The target is an FeS cluster biogenesis domain-containing protein from a SAR202 cluster bacterium: MLFKVTNEALAALHHGRVDEGHPEDQVMRVIWDEDDLAFELDFPDMMDMVYKWEGVPVLLVDPEMNRDFGDMTLDVTAQDGTFNFFMTEDESDDEA

The starting binder is an antibody Fv: VH: EVQLVESGGGLVKPGGSLKLSCTASGFTFDYFPMSWVRQTPEKRLEWVAFIDVDPDNTYYPDTVKGRFTISRDNAENTLYLQMSSLKSEDTAIYYCARETGSVFQYWGLGTTLTVSS VL: DIQMTQSPSSLSASLGGRVTITCKASQDVANWLAWYQHKPGKGPRLLIHYASNLQPGIPSRFSGSGSGRDYSFSISNLEPEDVATYYCLQMLGLTSFGAGTKLELK

Folding the sequences together gives this model.
Amino acid sequence: MLFKVTNEALAALHHGRVDEGHPEDQVMRVIWDEDDLAFELDFPDMMDMVYKWEGVPVLLVDPEMNRDFGDMTLDVTAQDGTFNFFMTEDESDDEA
Amino acid sequence: EVQLVESGGGLVKPGGSLKLSCTASGFTFDYFPMSWVRQTPEKRLEWVAFIDVDPDNTYYPDTVKGRFTISRDNAENTLYLQMSSLKSEDTAIYYCARETGSVFQYWGLGTTLTVSS
Amino acid sequence: DIQMTQSPSSLSASLGGRVTITCKASQDVANWLAWYQHKPGKGPRLLIHYASNLQPGIPSRFSGSGSGRDYSFSISNLEPEDVATYYCLQMLGLTSFGAGTKLELK
């Protein structure tokens, strides 16, 4: 199963990276923190998948997250000048 | 086990065209970005094309931009490199490689293109 | 584009010895740097990820270090199987490789 990220979410992650001035040797990692999505800056690990926006690293996804949520998509909405990230279930085409 | 098998190399005259293929097995092909990397006769490694899981998202270095086109057929687990306007400088062993976004984790054995009069 | 300057272009060393290869980037690559081994007739083999992280299955006699623009790769206790060409690469920007270092045993 593949953890997917929409282009809108990648762009939003990039926007946050630029605005907050993230160190170039760290990238936001998505994690599941009990009941909800969370993001934390972390160093890349050799087992991570690195997602990029226009060639710039913006998201780390580790094997646990990919295993547990690999049939989900990370998406974003812009609301009152803020980005709200959320997960949606992928369309099932495994029967195809 | 992850396997990447390139094919389609050969001898082509300058100005000619050739299409390389890379067949993937042992992993879910459409989950990974893919690249073509070549080794020149001088033993230099050069990245030449990138394609994302979204096939419309592709990148090329200036040396091949406009002449090379990377594509993928996810139903057939196959990566392609269409090369046109070939030059002698394009003579190389061409590898396909699976990316993680930070490294080329798996590589094929390569297929050889020779561009010569 | 980021250029990688790799030194030396070739090395000759004794069995059991130690060698060091360097790569200097044209700009800070923030440890987005890997080291590869390449032997004729085979695809390149990933050795070191993120400047210093040894890939699983690679012997501990291989090591990497550095930061910013300056990176080093070392092989200790050289063995005959280490005869190869070694490359650095960066993936912070559009991918680029060092020119390679050919290692031979005396």
């Amino acid at each position: 199963m593949l953890f997917k990220v929409t282009n809108e979410a990648l762009a939003a992650l990039h926007h946050g990276r630029v605005d907050e001035g993230h160190p170039e040797d760290q990238v936001m990692r998505v994690i599941w923190d009990e009941d909800d999505l969370a993001f934390e800056l972390d160093f890349p690990d050799m087992m991570d998948m690195v997602y990029k926006w226009e060639g710039v690293p913006v998201l780390l996804v580790d094997p646990e997250m990919n295993r547990d949520f690999g049939d989900m998509t990370l998406d974003v909405t812009a609301q009152d000048g803020t980005f709200n990230f959320f997960m949606t279930e992928d369309e099932s085409d495994d029967e195809a | 086990e992850v396997q990447l098998v390139e094919s389609g190399g050969g001898l082509v005259k300058p100005g000619g065209s050739l299409k390389l293929s890379c067949t993937a097995s042992g992993f879910t092909f459409d989950y990974f970005p893919m690249s073509w990397v070549r080794q020149t006769p001088e033993k230099r490694l050069e990245w030449v094309a990138f394609i994302d899981v979204d096939p419309d998202n592709t990148y090329y270095p200036d040396t091949v931009k406009g002449r090379f086109t990377i594509s993928r057929d996810n139903a057939e687990n196959t990566l392609y490199l269409q090369m046109s306007s070939l030059k002698s400088e394009d003579t190389a062993i061409y590898y396909c490689a699976r990316e993680t976004g930070s490294v080329f984790q798996y590589w094929g054995l390569g297929t050889t293109l020779t561009v010569s009069s | 584009d980021i250029q990688m300057t790799q030194s030396p272009s070739s090395l000759s060393a004794s069995l059991g010895g130690r060698v060091t290869i360097t790569c200097k980037a044209s700009q800070d690559v923030a440890n987005w740097l890997a080291w590869y081994q390449h032997k004729p007739g085979k695809g390149p083999r990933l050795l070191i990820h993120y400047a210093s992280n040894l890939q699983p299955g690679i012997p501990s006699r291989f090591s990497g270090s550095g930061s910013g623009r300056d990176y080093s790769f070392s092989i200790s206790n050289l063995e005959p199987e280490d005869v190869a060409t070694y490359y650095c690469l960066q993936m912070l920007g559009l991918t680029s490789f060092g020119a390679g270092t050919k290692l031979e045993l005396k």

All structures and binding effects here are computed predictions rather than measurements. Numbering runs sequentially along each chain.

At the outset, the heavy chain meets target Met1, Leu2 and the strand containing Met49 to Lys52. The light chain also reaches that strand and covers target Glu24, Asp25, Val27, Pro44 to Met46, and Pro57. Each mutant is made from the best design so far, the template, which changes only when a mutant beats it.

## Heavy 31, 32 and 101

What does heavy Tyr31Leu/Phe32Leu/Gly101Tyr do? Tyr31 rests against target Met1 and Leu2, Phe32 meets target Met49, and the Gly101 backbone hydrogen-bonds to target Lys52.

Computed binding goes down sharply, and no reliable complex emerges. Lost aromatic surface or crowding at the glycine could be responsible.

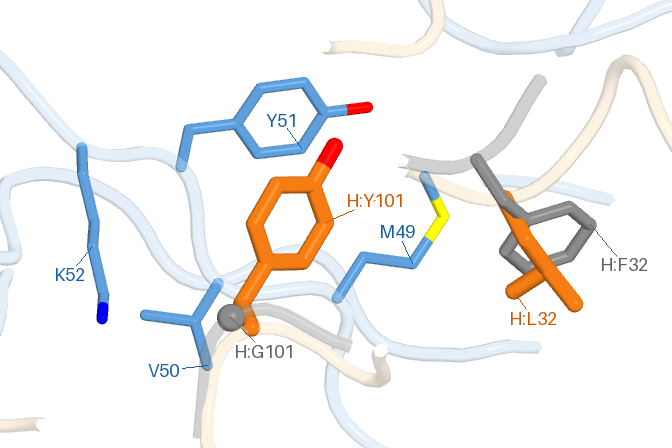
Heavy Gly101Tyr and Phe32Leu near target Met49 to Lys52, with old side chains gray, new ones orange and target residues blue. Here and below, any dashes link polar atoms that lie close in one sampled model; the text goes by what most predictions agree on, which may be fewer bonds.

## Heavy 59

Heavy Tyr59 only grazes target Glu54 and Gly55, so how does Tyr59Asp fare?

It comes out behind in the prediction, its placement uncertain. Repulsion from target Glu54 is conceivable, though that would depend on how the surrounding loops sit.

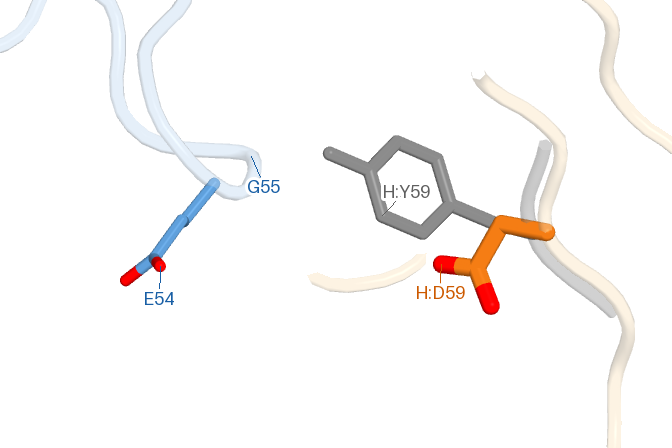
Heavy Tyr59Asp overlaid on the template's pose, beside target Glu54 and Gly55.

## Heavy 99

What follows from heavy Glu99His, where the glutamate just brushes target Met49?

Predicted affinity is far lower, with no dependable binding geometry. So faint a contact explains little; the negative charge may matter.

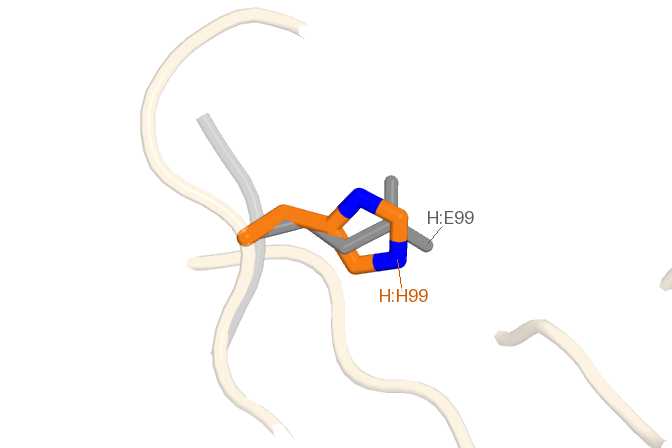
Heavy Glu99His on the template's pose, with no target residue near enough to draw.

## Heavy 102, light 30 and 32

How about heavy Ser102Thr with light Ala30Phe/Trp32His? The serine skims target Val50, and the alanine meets target Glu24 and Asp25. The tryptophan hydrogen-bonds to the target's Glu24 backbone and covers its Val27, Pro44, Val50 and Pro57.

This mutant badly underperforms in silico and cannot be placed reliably. Histidine may be too small and polar for that hydrophobic patch, though its effect is not isolated.

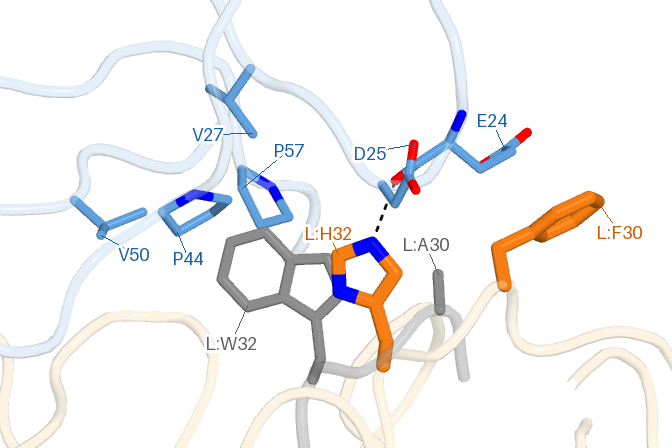
Light Trp32His and Ala30Phe among target Glu24, Asp25, Val27, Pro44, Val50 and Pro57.

## Heavy 31, 32 and 100

Where does heavy Tyr31Leu/Phe32Trp/Thr100Tyr lead? Tyr31 touches target Met1 and Leu2, the other two touch target Met49, and Thr100 pairs backbones with target Val50.

It is predicted to weaken binding greatly, leaving no convincing complex. Two enlarged side chains may overfill the space beside the target strand.

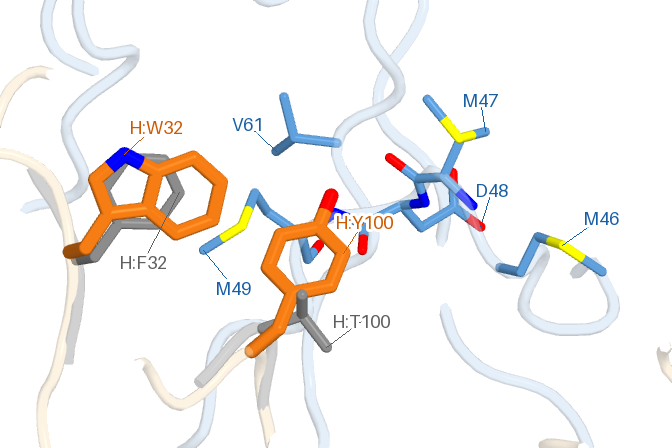
Heavy Thr100Tyr and Phe32Trp overlaid on the template's pose, near target Met46 to Met49.

## Light 91

Light Met91 hydrogen-bonds to target Lys52 through its backbone. What does Met91Trp change?

Computed binding falls steeply, and the docking becomes uncertain. The bulky ring probably lacks room in this template.

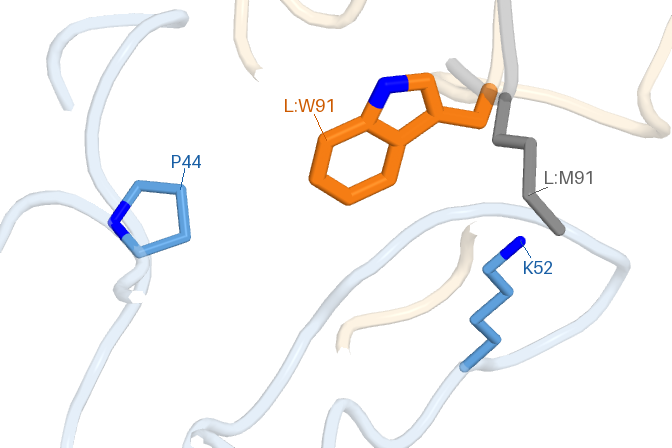
Light Met91Trp with target Pro44 and Lys52.

## Light 93

Light Gly93 has no lasting contact with the target. Does Gly93Ser matter?

Predicted affinity is higher, and this mutant becomes the template. The serine only brushes target Gly55, but neighboring light Leu94 gains a backbone hydrogen bond to that residue. Being less flexible than glycine, serine may steady the loop.

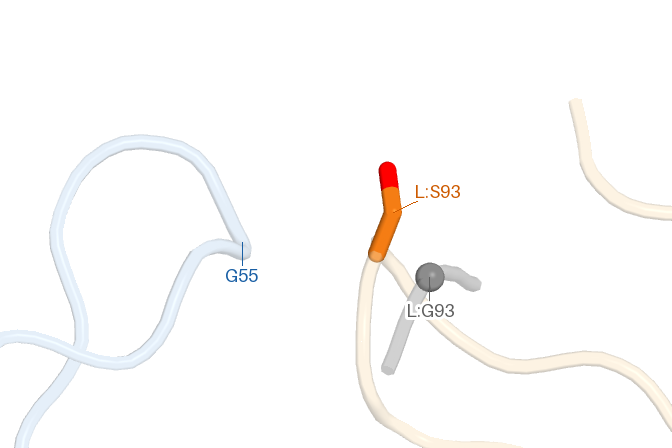
Light Gly93Ser beside target Gly55.

## Heavy 59 again

Heavy Tyr59 now lies against target Glu54 and hydrogen-bonds to its backbone. What does Tyr59Asp do here?

It underperforms in silico. The aspartate makes no stable contact, which apparently outweighs new packing of light Pro56 on target Met46 and light Leu92 on target Pro57.

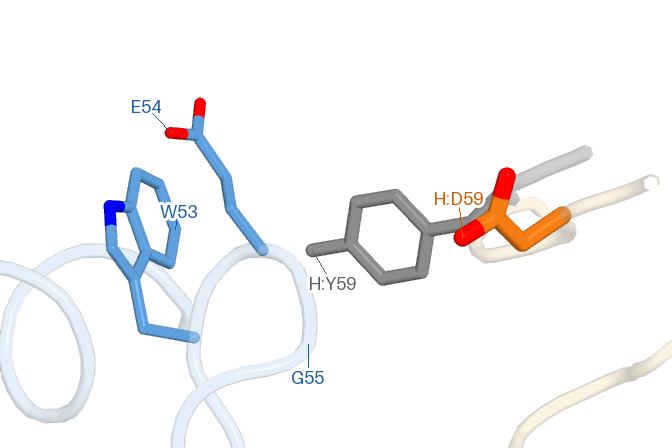
Heavy Tyr59Asp near target Trp53, Glu54 and Gly55.

## Heavy 31 and 59, light 94

What of heavy Tyr31His/Tyr59Phe with light Leu94Asn? Tyr31 contacts target Met1 and Leu2, while Tyr59 and Leu94 bond to the target backbone at Glu54 and Gly55, respectively.

The mutant comes out far behind in the prediction. Histidine and asparagine preserve the old contacts, while phenylalanine lies along target Trp53 to Gly55 without the hydrogen bond. That loss may contribute, but hardly explains so large a drop.

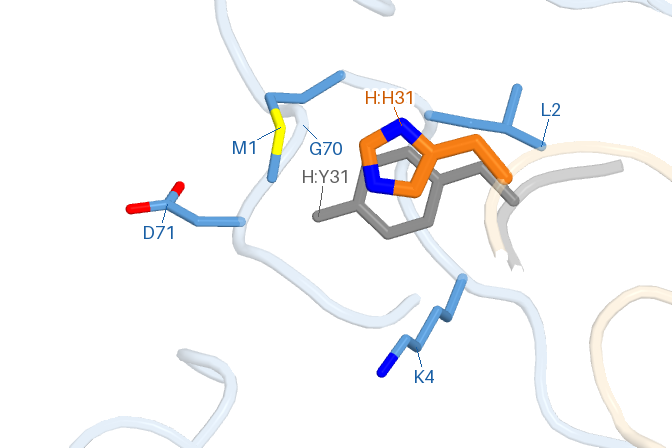
Heavy Tyr31His near target Met1, Leu2 and Lys4.

## Heavy 33, light 32 and 91

How does heavy Pro33Gly with light Trp32Glu/Met91Gln fare? The proline grazes target Met49, the tryptophan covers the patch around target Pro44, and the methionine's backbone bonds to target Lys52.

Predicted affinity is much lower, with no trustworthy arrangement. Charge on a hydrophobic patch and a loosened heavy loop are both plausible causes.

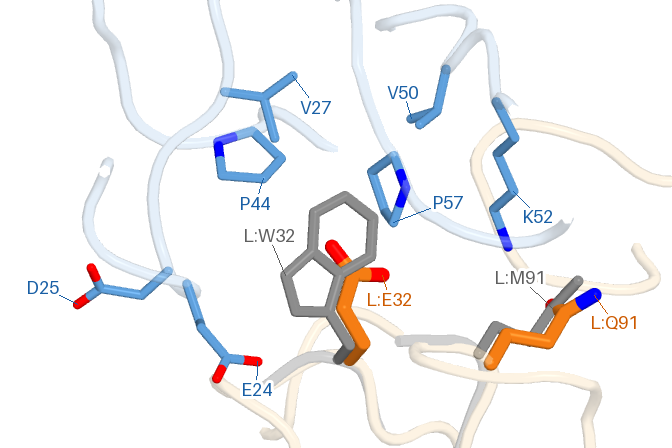
Light Trp32Glu and Met91Gln on the template's pose, near target Val27, Pro44, Lys52 and Pro57.

## Heavy 101, light 28 and 30

What happens with heavy Gly101Arg and light Asp28Glu/Ala30Phe? The glycine bonds to target Lys52, the aspartate skims target Glu24, and the alanine meets target Glu24 and Asp25.

Computed binding goes far down, and no clear complex forms. Both small residues may occupy tight spaces, and arginine could also repel target Lys52.

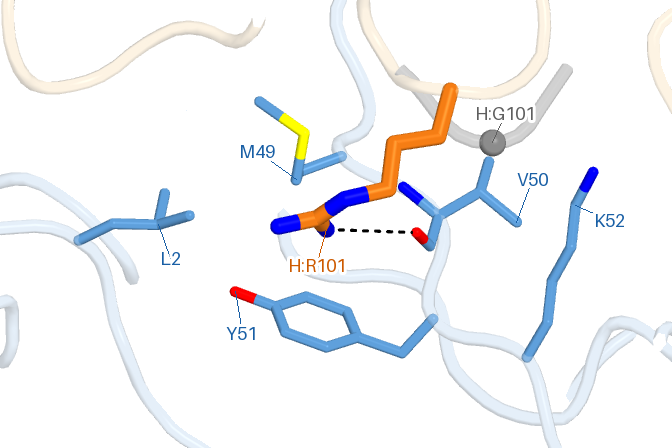
Heavy Gly101Arg with target Leu2 and Met49 to Lys52.

## Heavy 102

Heavy Ser102 lightly touches target Val50. What does Ser102Ile bring?

It is predicted to weaken binding severely. Isoleucine packs against target Val50 and light Pro56 reaches target Met46, but heavy Thr100 loses target Met49. The branched side chain may displace its own loop.

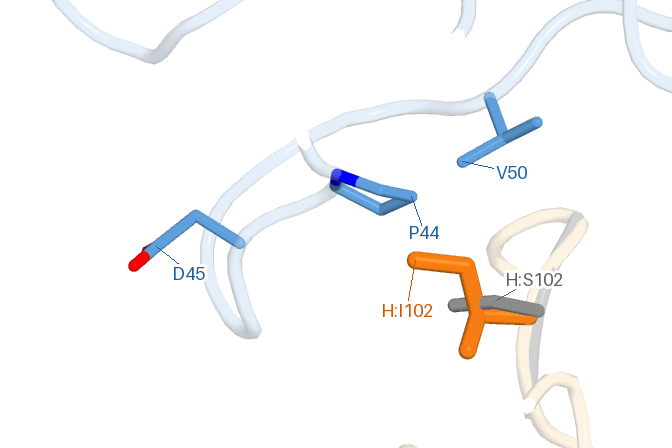
Heavy Ser102Ile near target Pro44, Asp45 and Val50.

## Light 28, 50 and 93

And light Asp28Asn/Tyr50Lys/Ser93His? Asp28 grazes target Glu24, Tyr50 lies across target Pro44 to Met46, and Ser93 brushes target Gly55.

Predicted affinity is lower. Asparagine keeps the faint contact, lysine bonds to the target's Pro44 backbone, and histidine meets target Val56. Despite added packing elsewhere, heavy Thr100 loses target Met49. Giving up the tyrosine's broad surface may cost more than is gained.

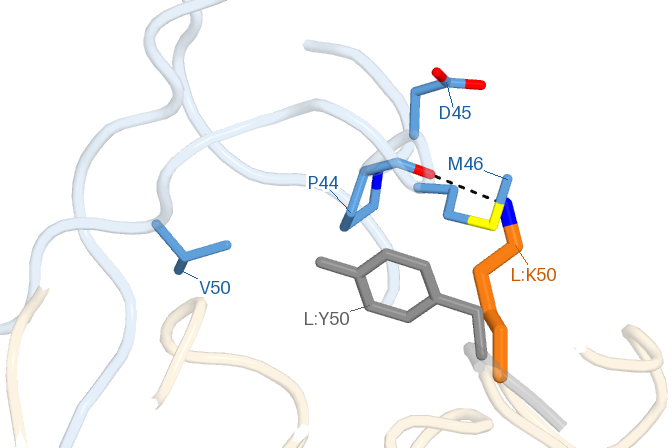
Light Tyr50Lys beside target Pro44, Asp45, Met46 and Val50.

## Heavy 54

Heavy Asp54 scarcely reaches target Asn7. What does Asp54Asn do?

Computed binding goes up, and the substitution joins the template. The asparagine hydrogen-bonds to target Asn7, plausibly because an amide can donate a hydrogen bond where a carboxylate only accepts.

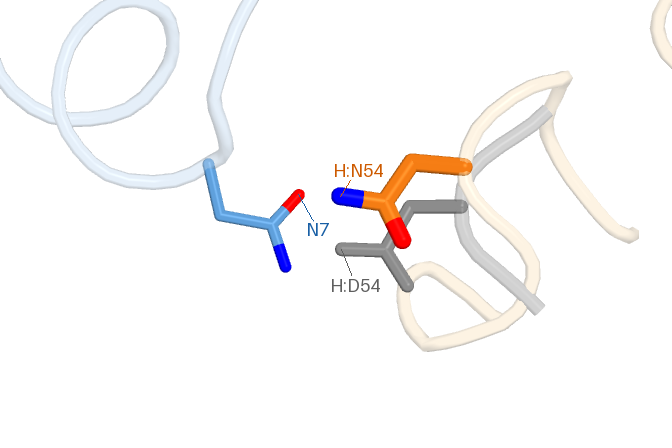
Heavy Asp54Asn beside target Asn7.

## Heavy 30, 59 and 105

How does heavy Asp30Glu/Tyr59Asp/Gln105Glu compare? Asp30 skims target Leu2, Tyr59 packs against and bonds to target Glu54, and Gln105 has no persistent contact.

It comes out ahead in the prediction, and all three substitutions carry forward. Neither glutamate holds a contact, but heavy Asp59 now touches target Glu54 and bonds to the target's Gly55 backbone. Since Tyr59Asp alone fell behind twice, its effect probably depends on its companions or on heavy Asn54.

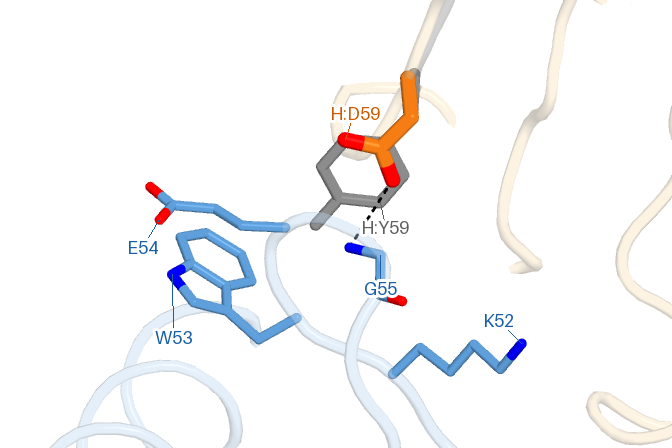
Heavy Tyr59Asp alongside target Lys52 to Gly55.

## Light 94

Light Leu94 pairs backbones with target Gly55. What does the isomer swap Leu94Ile do?

It underperforms by a wide margin in silico. That bond survives, but heavy Asn54 and Asn57 lose bonds to the target backbone at Val5 and Lys52, and heavy Asp59 leaves target Glu54. Branching nearer the backbone may disturb the adjacent heavy loop.

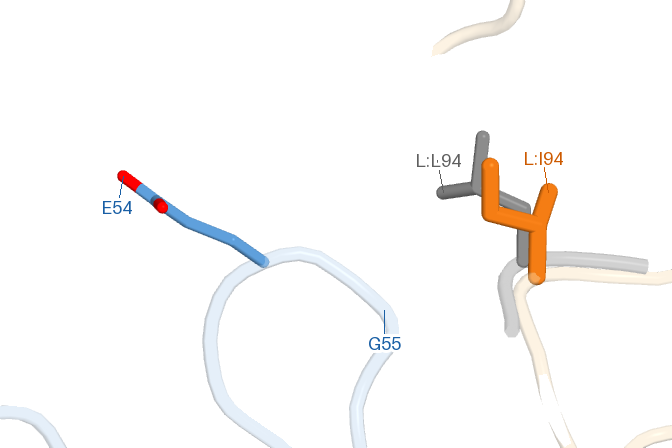
Light Leu94Ile near target Glu54 and Gly55.

## Heavy 100 and 101, light 91

What comes of heavy Thr100Glu/Gly101Trp with light Met91Trp? All three old residues bond through their backbones, the threonine to target Val50 and the others to target Lys52.

Predicted affinity drops steeply, with no credible docking. Two added tryptophans probably crowd the center of the interface.

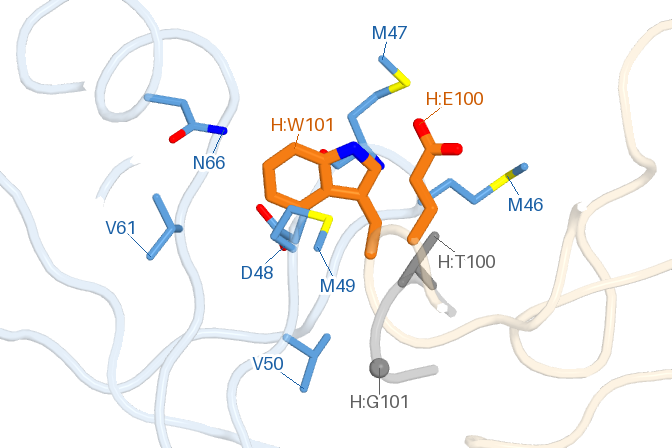
Heavy Gly101Trp and Thr100Glu overlaid on the template's pose, near target Met46 to Val50.

## Heavy 102, light 91 and 95

What comes of heavy Ser102Gly with light Met91Trp/Thr95Asp? The serine grazes target Val50, the methionine's backbone bonds to target Lys52, and the threonine has no stable contact.

This mutant outperforms the template in silico and replaces it. The antibody shifts: light Trp91 settles on target Pro44 and Pro57, while target Lys52 gains a salt bridge to light Asp95, a bond to the heavy Gly102 backbone and packing from heavy Phe50. Heavy Phe32 loses target Met49, and heavy Thr100 its bond to target Val50. The shift may give tryptophan room it previously lacked, but no single substitution can take the credit.

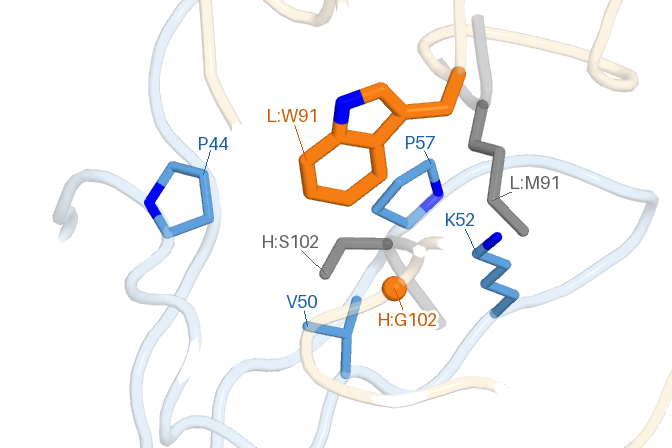
Light Met91Trp and heavy Ser102Gly with target Pro44, Val50, Lys52 and Pro57.

## What the target wants

That mutant is the best overall, with predicted affinity far above the start: VH: EVQLVESGGGLVKPGGSLKLSCTASGFTFEYFPMSWVRQTPEKRLEWVAFIDVNPDNTDYPDTVKGRFTISRDNAENTLYLQMSSLKSEDTAIYYCARETGGVFEYWGLGTTLTVSS VL: DIQMTQSPSSLSASLGGRVTITCKASQDVANWLAWYQHKPGKGPRLLIHYASNLQPGIPSRFSGSGSGRDYSFSISNLEPEDVATYYCLQWLSLDSFGAGTKLELK

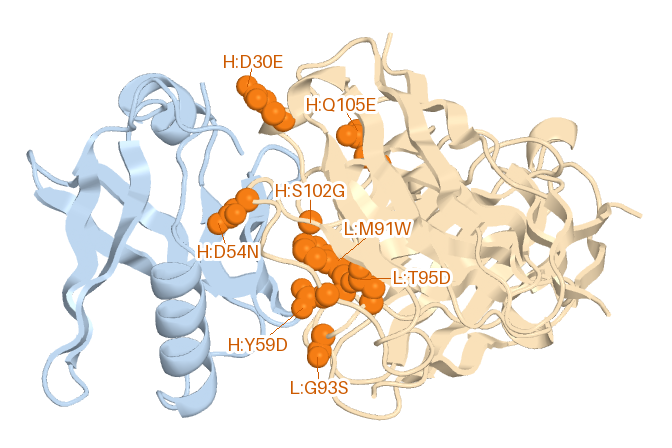
The whole final complex, with the target pale blue, the binder pale orange and side chains differing from the start as orange spheres.

The predictions favor surrounding target Lys52 with acidic side chains, here heavy Glu99 and light Asp95. They favor aromatics at light 32, 50 and 91 over the patch around target Pro44, and tyrosine at heavy 31 against target Met1 and Leu2, although the evidence comes mostly from combined substitutions. Both chains enclose target Met46.

At the edges, the models prefer short polar residues: heavy Asn54 for target Asn7, and heavy Asp59 and light Ser93 near target Gly55, with leucine kept at light 94.

They disfavor bulk at heavy 100 to 102 and light 30, loss of heavy Glu99, and polar replacements for light Trp32. Light Trp91 and heavy Asp59 are favored only in combination with other changes, so a substitution that falls behind alone can still belong in a design predicted to bind better.